Designing a nanobody against arsenate reductase

Target, arsenate reductase from Nocardioides (possibly one domain of it): MDQSASGDAPGTGLAWADVEACTLPTADRPLRVAEFDDLFTTSLRSIDQPSDTYAHLVLTGDIELAHRARRLVEAEMACCSFFTFTISEPQPGNVSLDIDVLPAHAGVLTGLLDHARAVLAAAS
Starting binder, a nanobody: QVQLVESGGGLVRTGGSLRLSCAASGSTLGIHFMKWYRQAPGLQREWIATIFVDGRIYYASSVEGRFTGSRENEETVYLYLNNLEPEDTAVYYCEVGFRNSVYSYWGQGTQVTVSS

The two are predicted to dock like this:
């Protein structure tokens, strides 16, 4: 396990992969991974993936769900721009998470969604 | 400040067609996408299509083949509704999202009613 810096809580997220533009170590990802895992485990209800580069996820939870999701994805995007995340709140407590990547990073989206699908399957 | 205006809804018979439009204005951020949703009475809003500013368009599996999205320009998109059925009756909403922002904005919706 590679130690991230001086033990300060990071305010910035990491990409799910260490491909071309972002090379942050995967060891620094456990905090963000755990936060995404928590979000998916508690709130993820469905995944629609019409392409290798775009997915639409539906989450449900309490009225603070959209706020929590926005904070998480903003932190993730601040470090690396492999993902573009957008949070929509069609109804209070019902949240859409759009995930978009450039074609060169389709494998990174696949990896994230395989994880999300595993969480969704375990919850059913 | 961002504003969205949907239009083009109305009453149409089964098998008919409509064109919905959505125009966004008032943002200093670049548009990333505009999306279409619909909400039938008593149901949650259902995603229909995402139209990215770069021209990519994706559809929910429930409407693929009957509905077609298009972009006129950065701020205006359409949704063509073909072969309409009574179960397509809903309020249709537009949403806009921006680059470098996780927030999005919604229009007021336009009613589509499909009669048998």
């Amino acid at each position: 396990m590679d130690q991230s810096a001086s033990g300060d809580a990071p305010g910035t997220g990491l990409a799910w992969a260490d491909v071309e533009a972002c090379t942050l170590p995967t060891a620094d990802r456990p905090l963000r991974v755990a936060e995404f895992d928590d979000l998916f485990t508690t709130s993820l209800r469905s995944i629609d993936q019409p392409s290798d580069t775009y997915a639409h996820l539906v989450l449900t939870g309490d009225i603070e769900l959209a706020h929590r999701a926005r904070r998480l994805v903003e932190a993730e995007m601040a470090c690396c721009s492999f993902f573009t995340f957008t949070i929509s709140e069609p109804q209070p407590g019902n949240v859409s998470l759009d995930i978009d990547v450039l074609p060169a990073h389709a494998g990174v989206l696949t990896g994230l969604l395989d994880h999300a699908r595993a969480v969704l399957a375990a919850a059913s | 400040q961002v504003q969205l205006v949907e239009s083009g809804g109305g009453l149409v018979r089964t098998g008919g067609s409509l064109r919905l439009s959505c125009a966004a204005s008032g943002s200093t951020l670049g548009i990333h996408f505009m999306k279409w949703y619909r909400q039938a009475p008593g149901l949650q809003r259902e995603w229909i299509a995402t139209i990215f500013v770069d021209g990519r368009i994706y559809y929910a599996s429930s409407v693929e083949g009957r509905f077609t999205g298009s972009r006129e320009n950065e701020e205006t998109v359409y949704l063509y509704l073909n072969n309409l059925e009574p179960e397509d009756t809903a309020v249709y909403y537009c949403e806009v999202g921006f680059r470098n922002s996780v927030y999005s904005y919604w229009g007021q919706g336009t009613q589509v009613t499909v009669s048998s």

The nanobody meets a mostly polar face of the target. Strands supply Asp48, Tyr54, Thr84, Thr86, Ser88, Asp98 and Asp100, nearby loops add Pro50, Ser51 and Pro90, and a helix contributes Arg70 and Glu74. In the starting binder, Lys35 in CDR1 pairs with Asp98, Phe52 in CDR2 lies against Tyr54 and Asp100, and Tyr58, also in CDR2, covers Pro50, Ser51 and Tyr54. Binder residues are numbered straight along the chain. Every structure and every binding outcome here is computed, not measured, so read each effect as a prediction. Each step is judged against the working design, meaning the best one so far.

1. Does Phe33Leu+Asn100Leu+Ser101Gly make the binder bind the target better? Yes, predicted binding goes up, and all three mutations carry forward. In CDR1, Phe33 packs on the target's Thr86; Leu33 keeps that contact and also reaches Asp98. In CDR3, residues 100 and 101 make only glancing contacts after the change, and Tyr103 lets go of Arg70. A less bulky, non-aromatic side chain may suit position 33, though the three mutations are not separated.

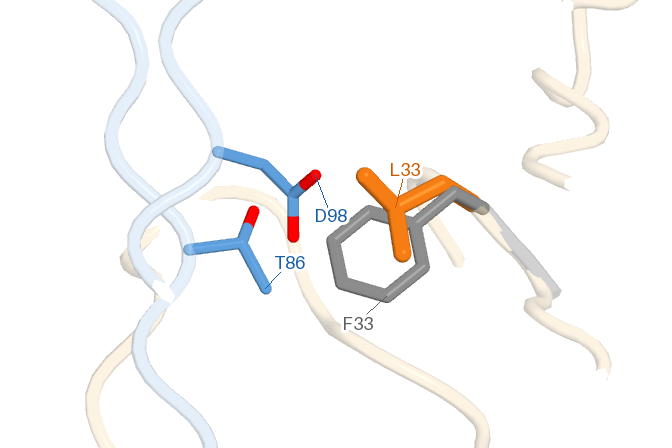
Phe33Leu beside the target's Thr86 and Asp98, with the old side chain in gray, the new one in orange and target residues in blue. Only one of the repeated predictions is pictured each time, with dashes for its possible hydrogen bonds; the discussion ignores those that don't recur across predictions.

2. True or false: the Lys35Arg+Phe52Leu variant would outperform the working design? False; it is predicted to bind worse, so the working design stays. Lys35 in CDR1 holds Asp98 by a salt bridge and hydrogen-bonds to Ser88. Arg35 keeps the charge pairing but loses Ser88. In CDR2, Leu52 still touches Tyr54 and Asp100, as Phe52 does, but it is smaller and has no ring, which may weaken the packing.

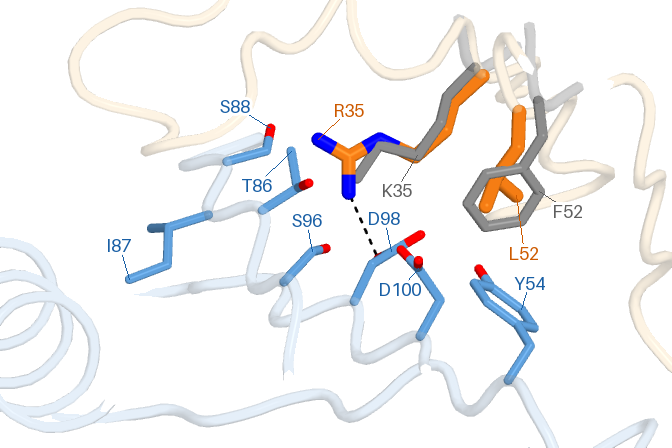
Lys35Arg and Phe52Leu, with the target's Tyr54, Thr86, Ile87, Ser88, Ser96, Asp98 and Asp100.

3. Thinking about Phe52Pro+Leu100Phe: is it worth it? Probably not; binding is predicted to fall, and neither mutation is kept. Phe52 packs on Tyr54 and Asp100, whereas Pro52 has no steady contact with the target. In CDR3, Phe100 gains a firmer hold on Met77, which Leu100 only grazes. The likeliest reason for the drop is the lost packing at position 52, but the pair was tried together.

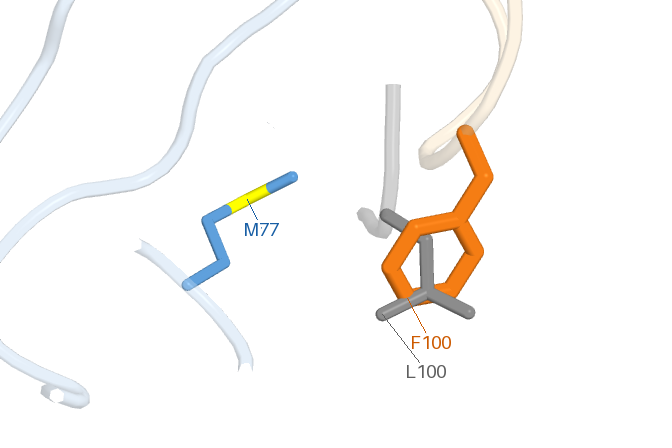
Leu100Phe next to the target's Met77.

4. What is the binding consequence of Tyr58Pro+Arg99Gly+Gly101Lys? Reduced binding, by prediction, and the working design is unchanged. Tyr58 in CDR2 covers Pro50, Ser51 and Tyr54; Pro58 still meets Pro50 and Tyr54 but loses Ser51. In CDR3, Gly99 and Lys101 make only light contacts, much like the residues they replace. Proline is smaller than tyrosine and has no hydroxyl, so it may cover this patch less well.

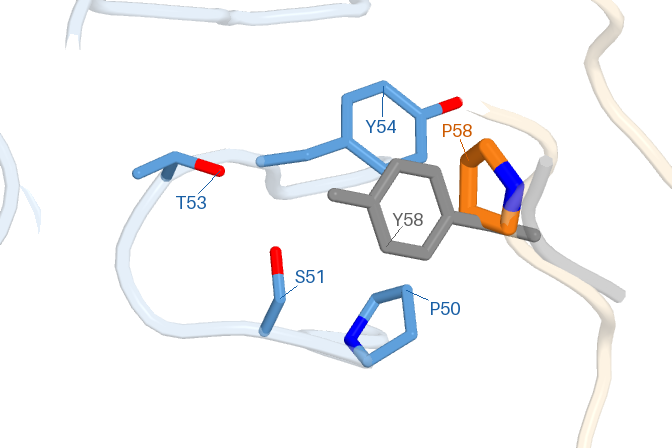
Tyr58Pro with the target's Pro50, Ser51, Thr53 and Tyr54.

5. Good or bad for binding: Tyr58Leu+Phe98Glu+Gly101Gln? Bad, according to the prediction, and none of it is adopted. Leu58 again keeps Pro50 and Tyr54 but not Ser51. In CDR3, Glu98 grazes Thr86 just as Phe98 does, and Gln101 makes only passing contacts. The backbones of Ser61 and Leu100 gain hydrogen bonds to Asp48 and Arg70, while His32 loses its bond to Asp100 and Lys35 its packing on Asp98. Leucine's lack of a polar group may matter beside Ser51.

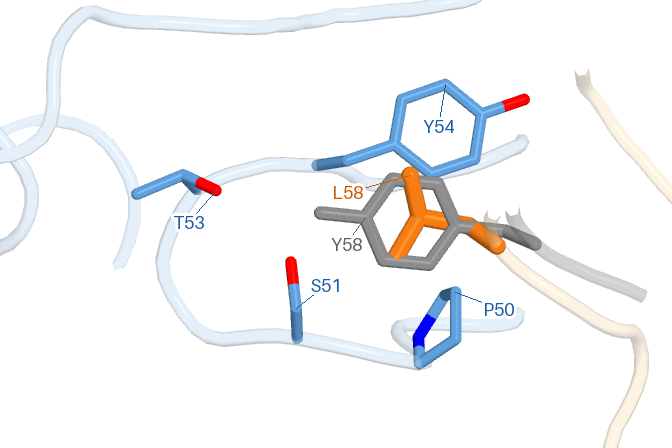
Tyr58Leu with the target's Pro50, Ser51, Thr53 and Tyr54.

6. Does Tyr58Val+Val102Ile help the binder hold the target? No, it is predicted to bind worse, and the working design stands. Val58 repeats the pattern, keeping Pro50 and Tyr54 while losing Ser51. In CDR3, Ile102 packs on Ala66, Arg70 and Ile87, where Val102 only brushes Arg70. Those extra contacts do not rescue the variant. Valine is much smaller than tyrosine, which may leave the patch poorly covered.

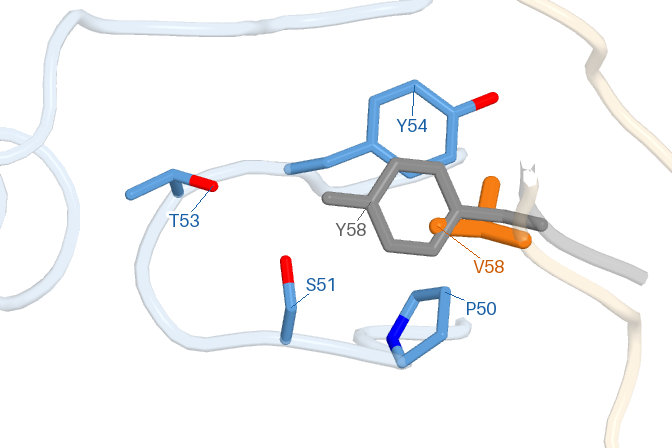
Tyr58Val with the target's Pro50, Ser51, Thr53 and Tyr54.

7. True or false: His32Phe+Thr50Asn+Val102Leu would beat the working design? False; it is predicted to do far worse, and it is dropped. In CDR1, Phe32 still packs on Thr84 but swaps a hydrogen bond to Asp100 for packing. In CDR2, Asn50 bonds to Tyr54 and Asp98 but no longer packs on Tyr54. In CDR3, Leu102 packs on Glu74, and its backbone bonds to Arg70. With contacts both gained and lost, the interface does not explain so large a drop.

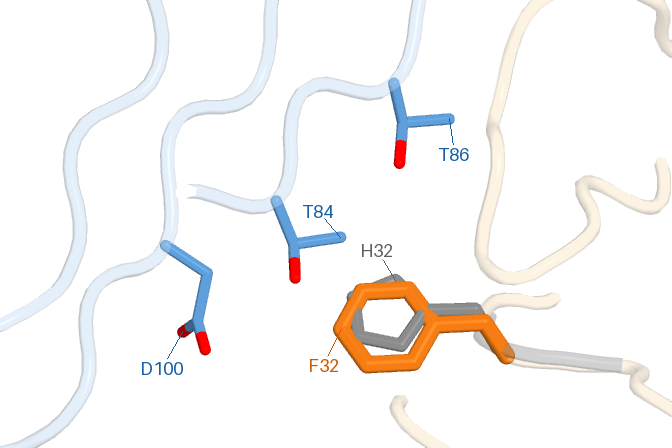
His32Phe with the target's Thr84, Thr86 and Asp100, the old binder laid onto the new pose.

8. Would Leu33Phe+Tyr58Leu+Ser104Glu be worth making? Probably not; predicted binding falls, and the working design is kept. Phe33 returns to Thr86 alone, losing Asp98, and Leu58 loses Ser51 once more. In CDR3, Ser104 only grazes Ser88, while Glu104 packs on it, forms a salt bridge with Arg70 and bonds to the backbone of Glu89. A well-matched new charge pair is evidently not enough here, perhaps because Tyr58's broader coverage is gone.

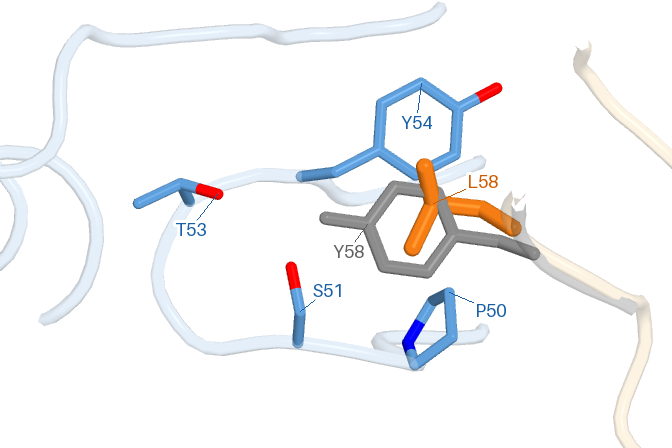
Tyr58Leu with the target's Pro50, Ser51, Thr53 and Tyr54.

9. How does Lys35Leu+Phe52Asn+Ser104Leu affect binding? It is strongly reduced in the prediction, and nothing carries over. Before the change, Lys35 pairs with Asp98 and bonds to Ser88, Phe52 packs on Tyr54 and Asp100, and Ser104 brushes Ser88. The model of the variant is too uncertain for its new contacts to be read. Leucine has no charge to offer Asp98, which may contribute, but three mutations changed at once.

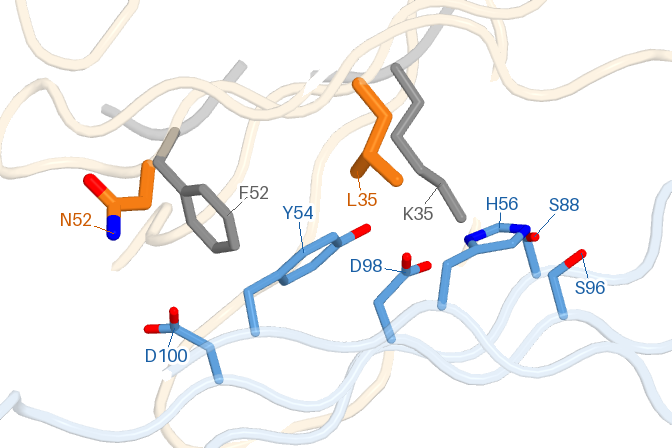
Lys35Leu and Phe52Asn, with the target's Tyr54, His56, Ser88, Ser96, Asp98 and Asp100.

10. Good or bad for binding: Leu33Lys+Gly101Ser+Ser104Thr? Neither; predicted binding is about the same, so the working design is retained. Lys33 keeps Thr86 and Asp98, adding a hydrogen bond to the first and a salt bridge to the second. Thr104 packs on Thr86 and Ser88, while Ser101 touches the target only lightly. Against this, Lys35 loses its bond to Ser88 and Tyr37 its packing on Pro90. These losses may offset the new charge pairing.

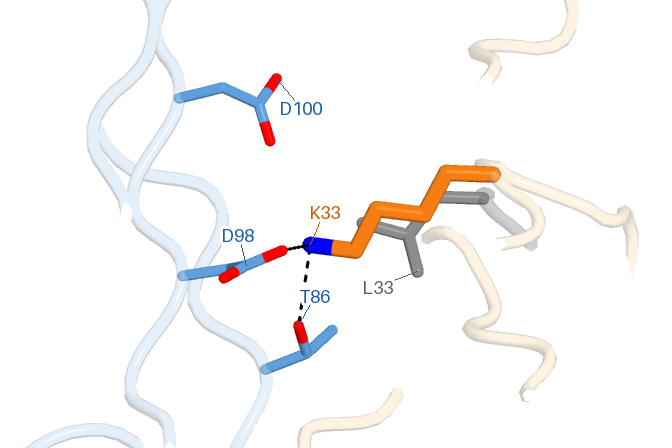
Leu33Lys with the target's Thr86, Asp98 and Asp100.

11. Does Phe52Lys+Arg99Leu improve the fit to the target? No, predicted binding gets worse, and the working design remains. Lys52 forms a salt bridge with Asp100 but gives up Phe52's packing on Tyr54. Leu99 in CDR3 brushes Thr84 just as Arg99 does, and His32 loses its bond to Asp100. The opposite charges match, yet they may not repay the loss of a large nonpolar ring.

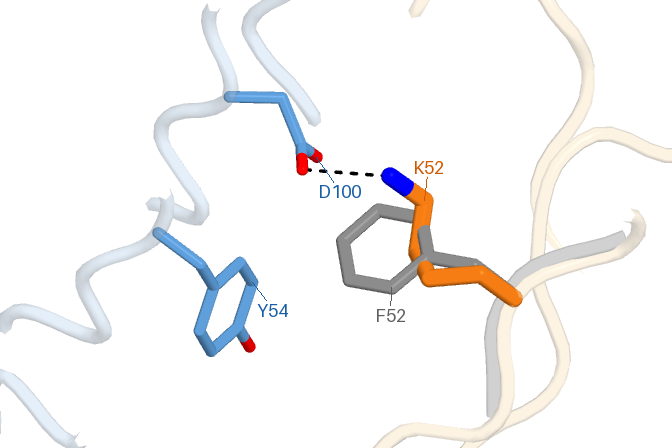
Phe52Lys with the target's Tyr54 and Asp100.

12. True or false: Phe52His+Arg99Pro+Ser104Asn would bind better than the working design? False; it is expected to bind worse, and it is set aside. His52 keeps both of Phe52's contacts, Tyr54 and Asp100, and adds a hydrogen bond to Asp100. Asn104 packs on Ser88 and bonds to the backbone of Ile87, while Pro99 makes only light contacts. Histidine is aromatic but smaller and more polar than phenylalanine, which may count against it. The contacts alone do not show why binding drops.

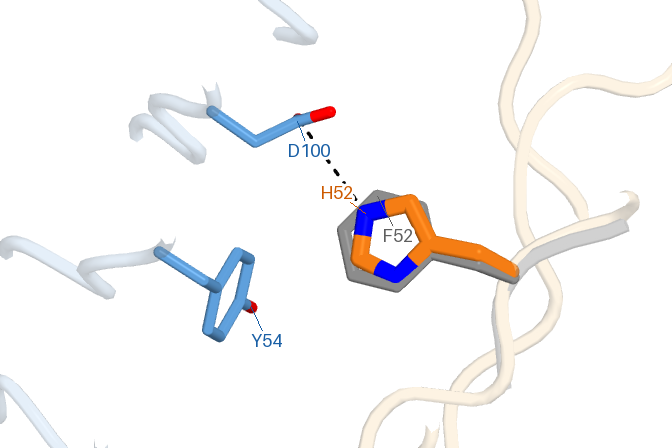
Phe52His with the target's Tyr54 and Asp100.

13. Is Leu33Tyr+Glu95Leu worth trying? Probably not; a fall in binding is predicted, and the working design stays put. Tyr33 keeps Thr86 and Asp98 and adds a hydrogen bond to Thr86. In CDR3, Glu95 hydrogen-bonds to Ser88, but Leu95 only skims it, and Lys35 loses its own bond to Ser88. Val102 and Tyr103 pick up contacts with Val73, Ile87 and Arg70. Leucine's side chain cannot hydrogen-bond, so a poorly served Ser88 may be part of the cause.

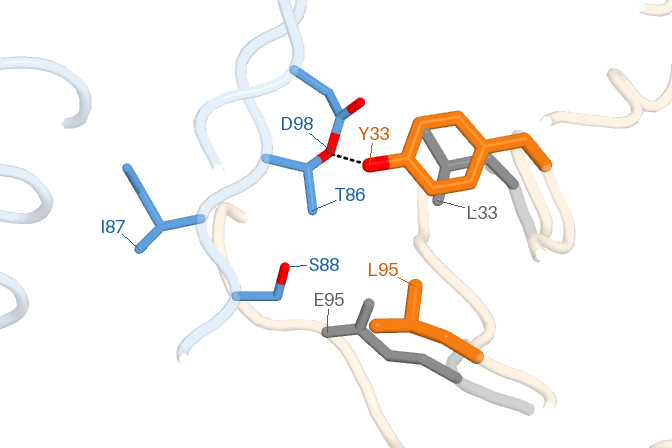
Leu33Tyr and Glu95Leu, with the target's Thr86, Ile87, Ser88 and Asp98.

14. What happens to binding with His32Lys+Leu33Met+Gly101Ser? It is predicted to be essentially unaltered, so the working design is not replaced. Lys32 still packs on Thr84 but bonds to Thr86 instead of Asp100. Met33 holds Thr86 and Asp98 as Leu33 does, and Ser101 barely meets the target. Val102 and Tyr103 gain contacts with Val73, Ile87 and Arg70. Methionine is flexible and nonpolar like leucine, which may be why it is tolerated.

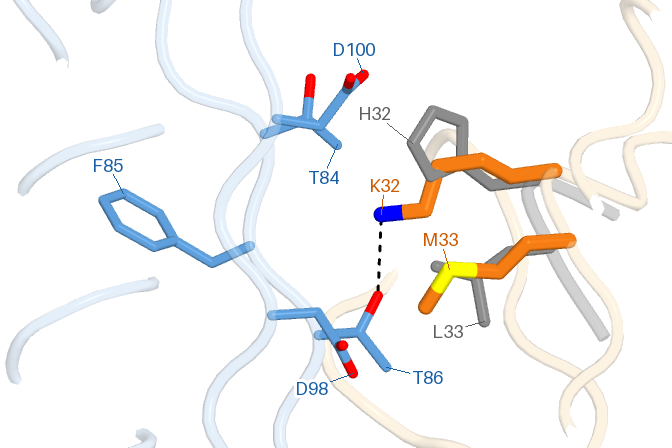
His32Lys and Leu33Met, with the target's Thr84, Phe85, Thr86, Asp98 and Asp100.

15. Good or bad for binding: Lys35Asn+Phe52Ile+Arg99Asn? Bad, and by a large margin in the prediction, so the working design is untouched. The mutations remove Lys35, with its hold on Asp98 and Ser88, Phe52, with its packing on Tyr54 and Asp100, and Arg99, which only brushes Thr84. The variant's modelled position is unreliable, so its contacts cannot be compared. Asparagine carries no positive charge for Asp98, a plausible but unisolated factor.

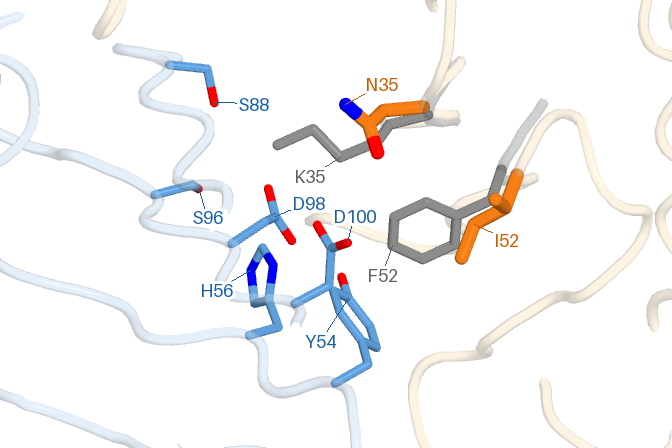
Lys35Asn and Phe52Ile, with the target's Tyr54, His56, Ser88, Ser96, Asp98 and Asp100, the variant laid onto the earlier design's pose.

16. Does Gly97Ala+Tyr103Asp make the binder bind better? Yes, binding is predicted to rise, and both CDR3 mutations join the working design. Ala97 packs on Thr86, which Gly97 only grazes. Tyr103 has no steady contact in the working design, whereas Asp103 packs on Arg70 and forms a salt bridge with it. Ser61's backbone also bonds to Asp48. The opposite charges of Asp103 and Arg70 may help, but the two mutations are not tested apart.

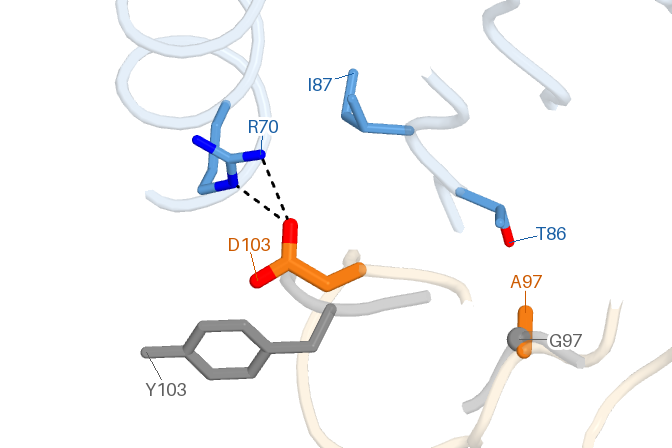
Tyr103Asp and Gly97Ala, with the target's Arg70, Thr86 and Ile87.

17. True or false: His32Gln+Tyr58Gln+Asp103Arg would outperform the working design? False; the two are predicted to tie, and the working design is kept. Gln32 loses Thr84 and Asp100. Gln58 keeps Pro50 and Tyr54 and, unlike the earlier replacements there, still reaches Ser51, through a hydrogen bond. Arg103 has no steady contact, as expected of a positive charge facing Arg70. Since binding holds without the Asp103 salt bridge, that bridge may matter less than it appears, unless Gln58 compensates.

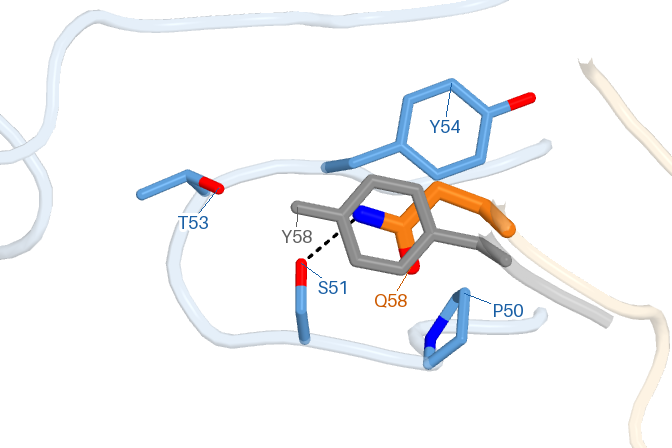
Tyr58Gln with the target's Pro50, Ser51, Thr53 and Tyr54.

18. Thinking about Val53Leu+Tyr59Ile in CDR2: worth it? Probably, yes; a gain in binding is predicted, and both become part of the working design. Yet neither position does much at the interface. Residue 53 has no steady contact before or after, and residue 59 merely brushes Pro50 both times. The contacts do not explain the gain, and the mutations were made together, so its source stays open.

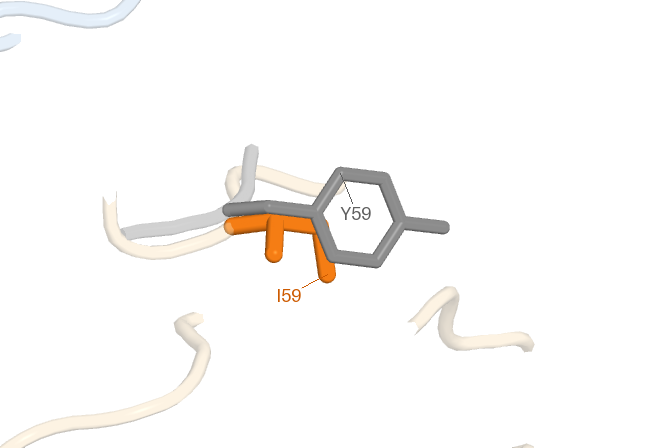
Tyr59Ile, with no target residue close enough to be drawn.

19. What does Lys35His+Gly101Asn do to binding? It reduces it, by prediction, and the working design from the previous step stands. His35 keeps a hydrogen bond to Asp98 but loses the salt bridge and the bond to Ser88. Asn101 has no steady contact, where Gly101 lightly touches Arg70 and Glu74. Histidine is shorter than lysine and usually carries less positive charge, so it may be a weaker partner for Asp98.

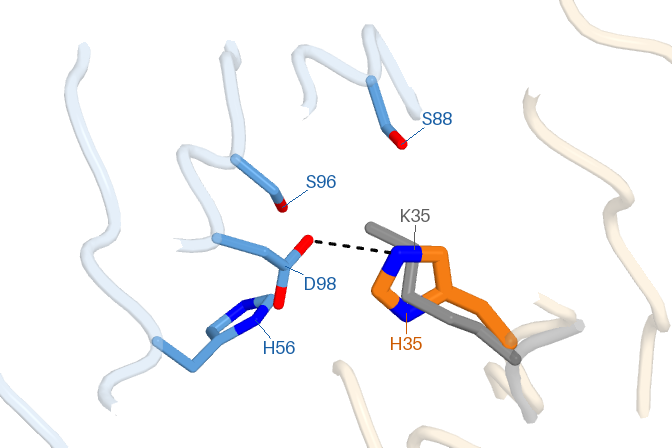
Lys35His with the target's His56, Ser88, Ser96 and Asp98.

The best design overall is therefore the one reached with Val53Leu+Tyr59Ile. It differs from the start by Phe33Leu, Val53Leu, Tyr59Ile, Gly97Ala, Asn100Leu, Ser101Gly and Tyr103Asp, and it is predicted to bind far better than the starting binder.

Final binder: QVQLVESGGGLVRTGGSLRLSCAASGSTLGIHLMKWYRQAPGLQREWIATIFLDGRIYIASSVEGRFTGSRENEETVYLYLNNLEPEDTAVYYCEVAFRLGVDSYWGQGTQVTVSS

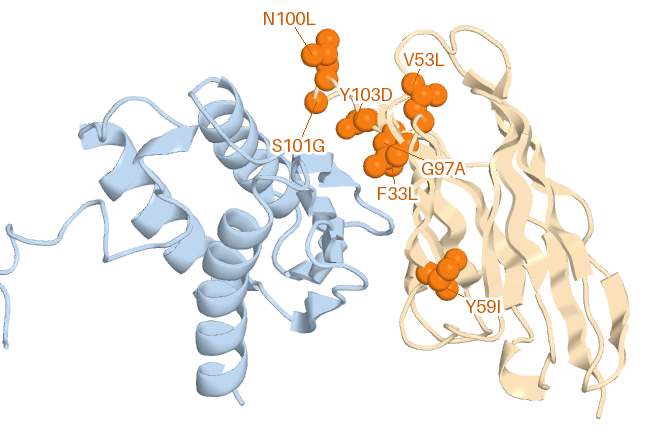
The whole final complex, with the target in pale blue, the binder in pale orange and the side chains that differ from the start as orange spheres.

What does this target want from a binder? The predictions favor a long, positively charged lysine at position 35, facing Asp98 and Ser88. Arginine, histidine, leucine and asparagine all came with weaker predicted binding, though always alongside other mutations. Position 52 favors a large nonpolar ring against Tyr54 and Asp100; each of the six replacements tried there belonged to a losing combination, even those that added a bond to Asp100. Position 58 favors tyrosine, which covers Pro50, Ser51 and Tyr54. Proline, leucine and valine lose Ser51 and sit in weaker variants, while glutamine keeps it and appears in a tie.

Position 33 seems to suit a flexible, non-aromatic side chain: leucine is in the best design, methionine and lysine appear in ties, and phenylalanine and tyrosine in weaker variants. Glu95 is best left to bond with Ser88, on the evidence of a single combined step. Position 32 looks more forgiving, since lysine and glutamine both appear in ties. Near Arg70, an acidic residue at 103 is reasonable but unproven: the final model shows no confident contact there. Above all, avoid trading the core contacts at 35, 52 and 58 for a new salt bridge or hydrogen bond elsewhere, and remember that some predicted gains, like the one at 53 and 59, have no visible cause in the contacts.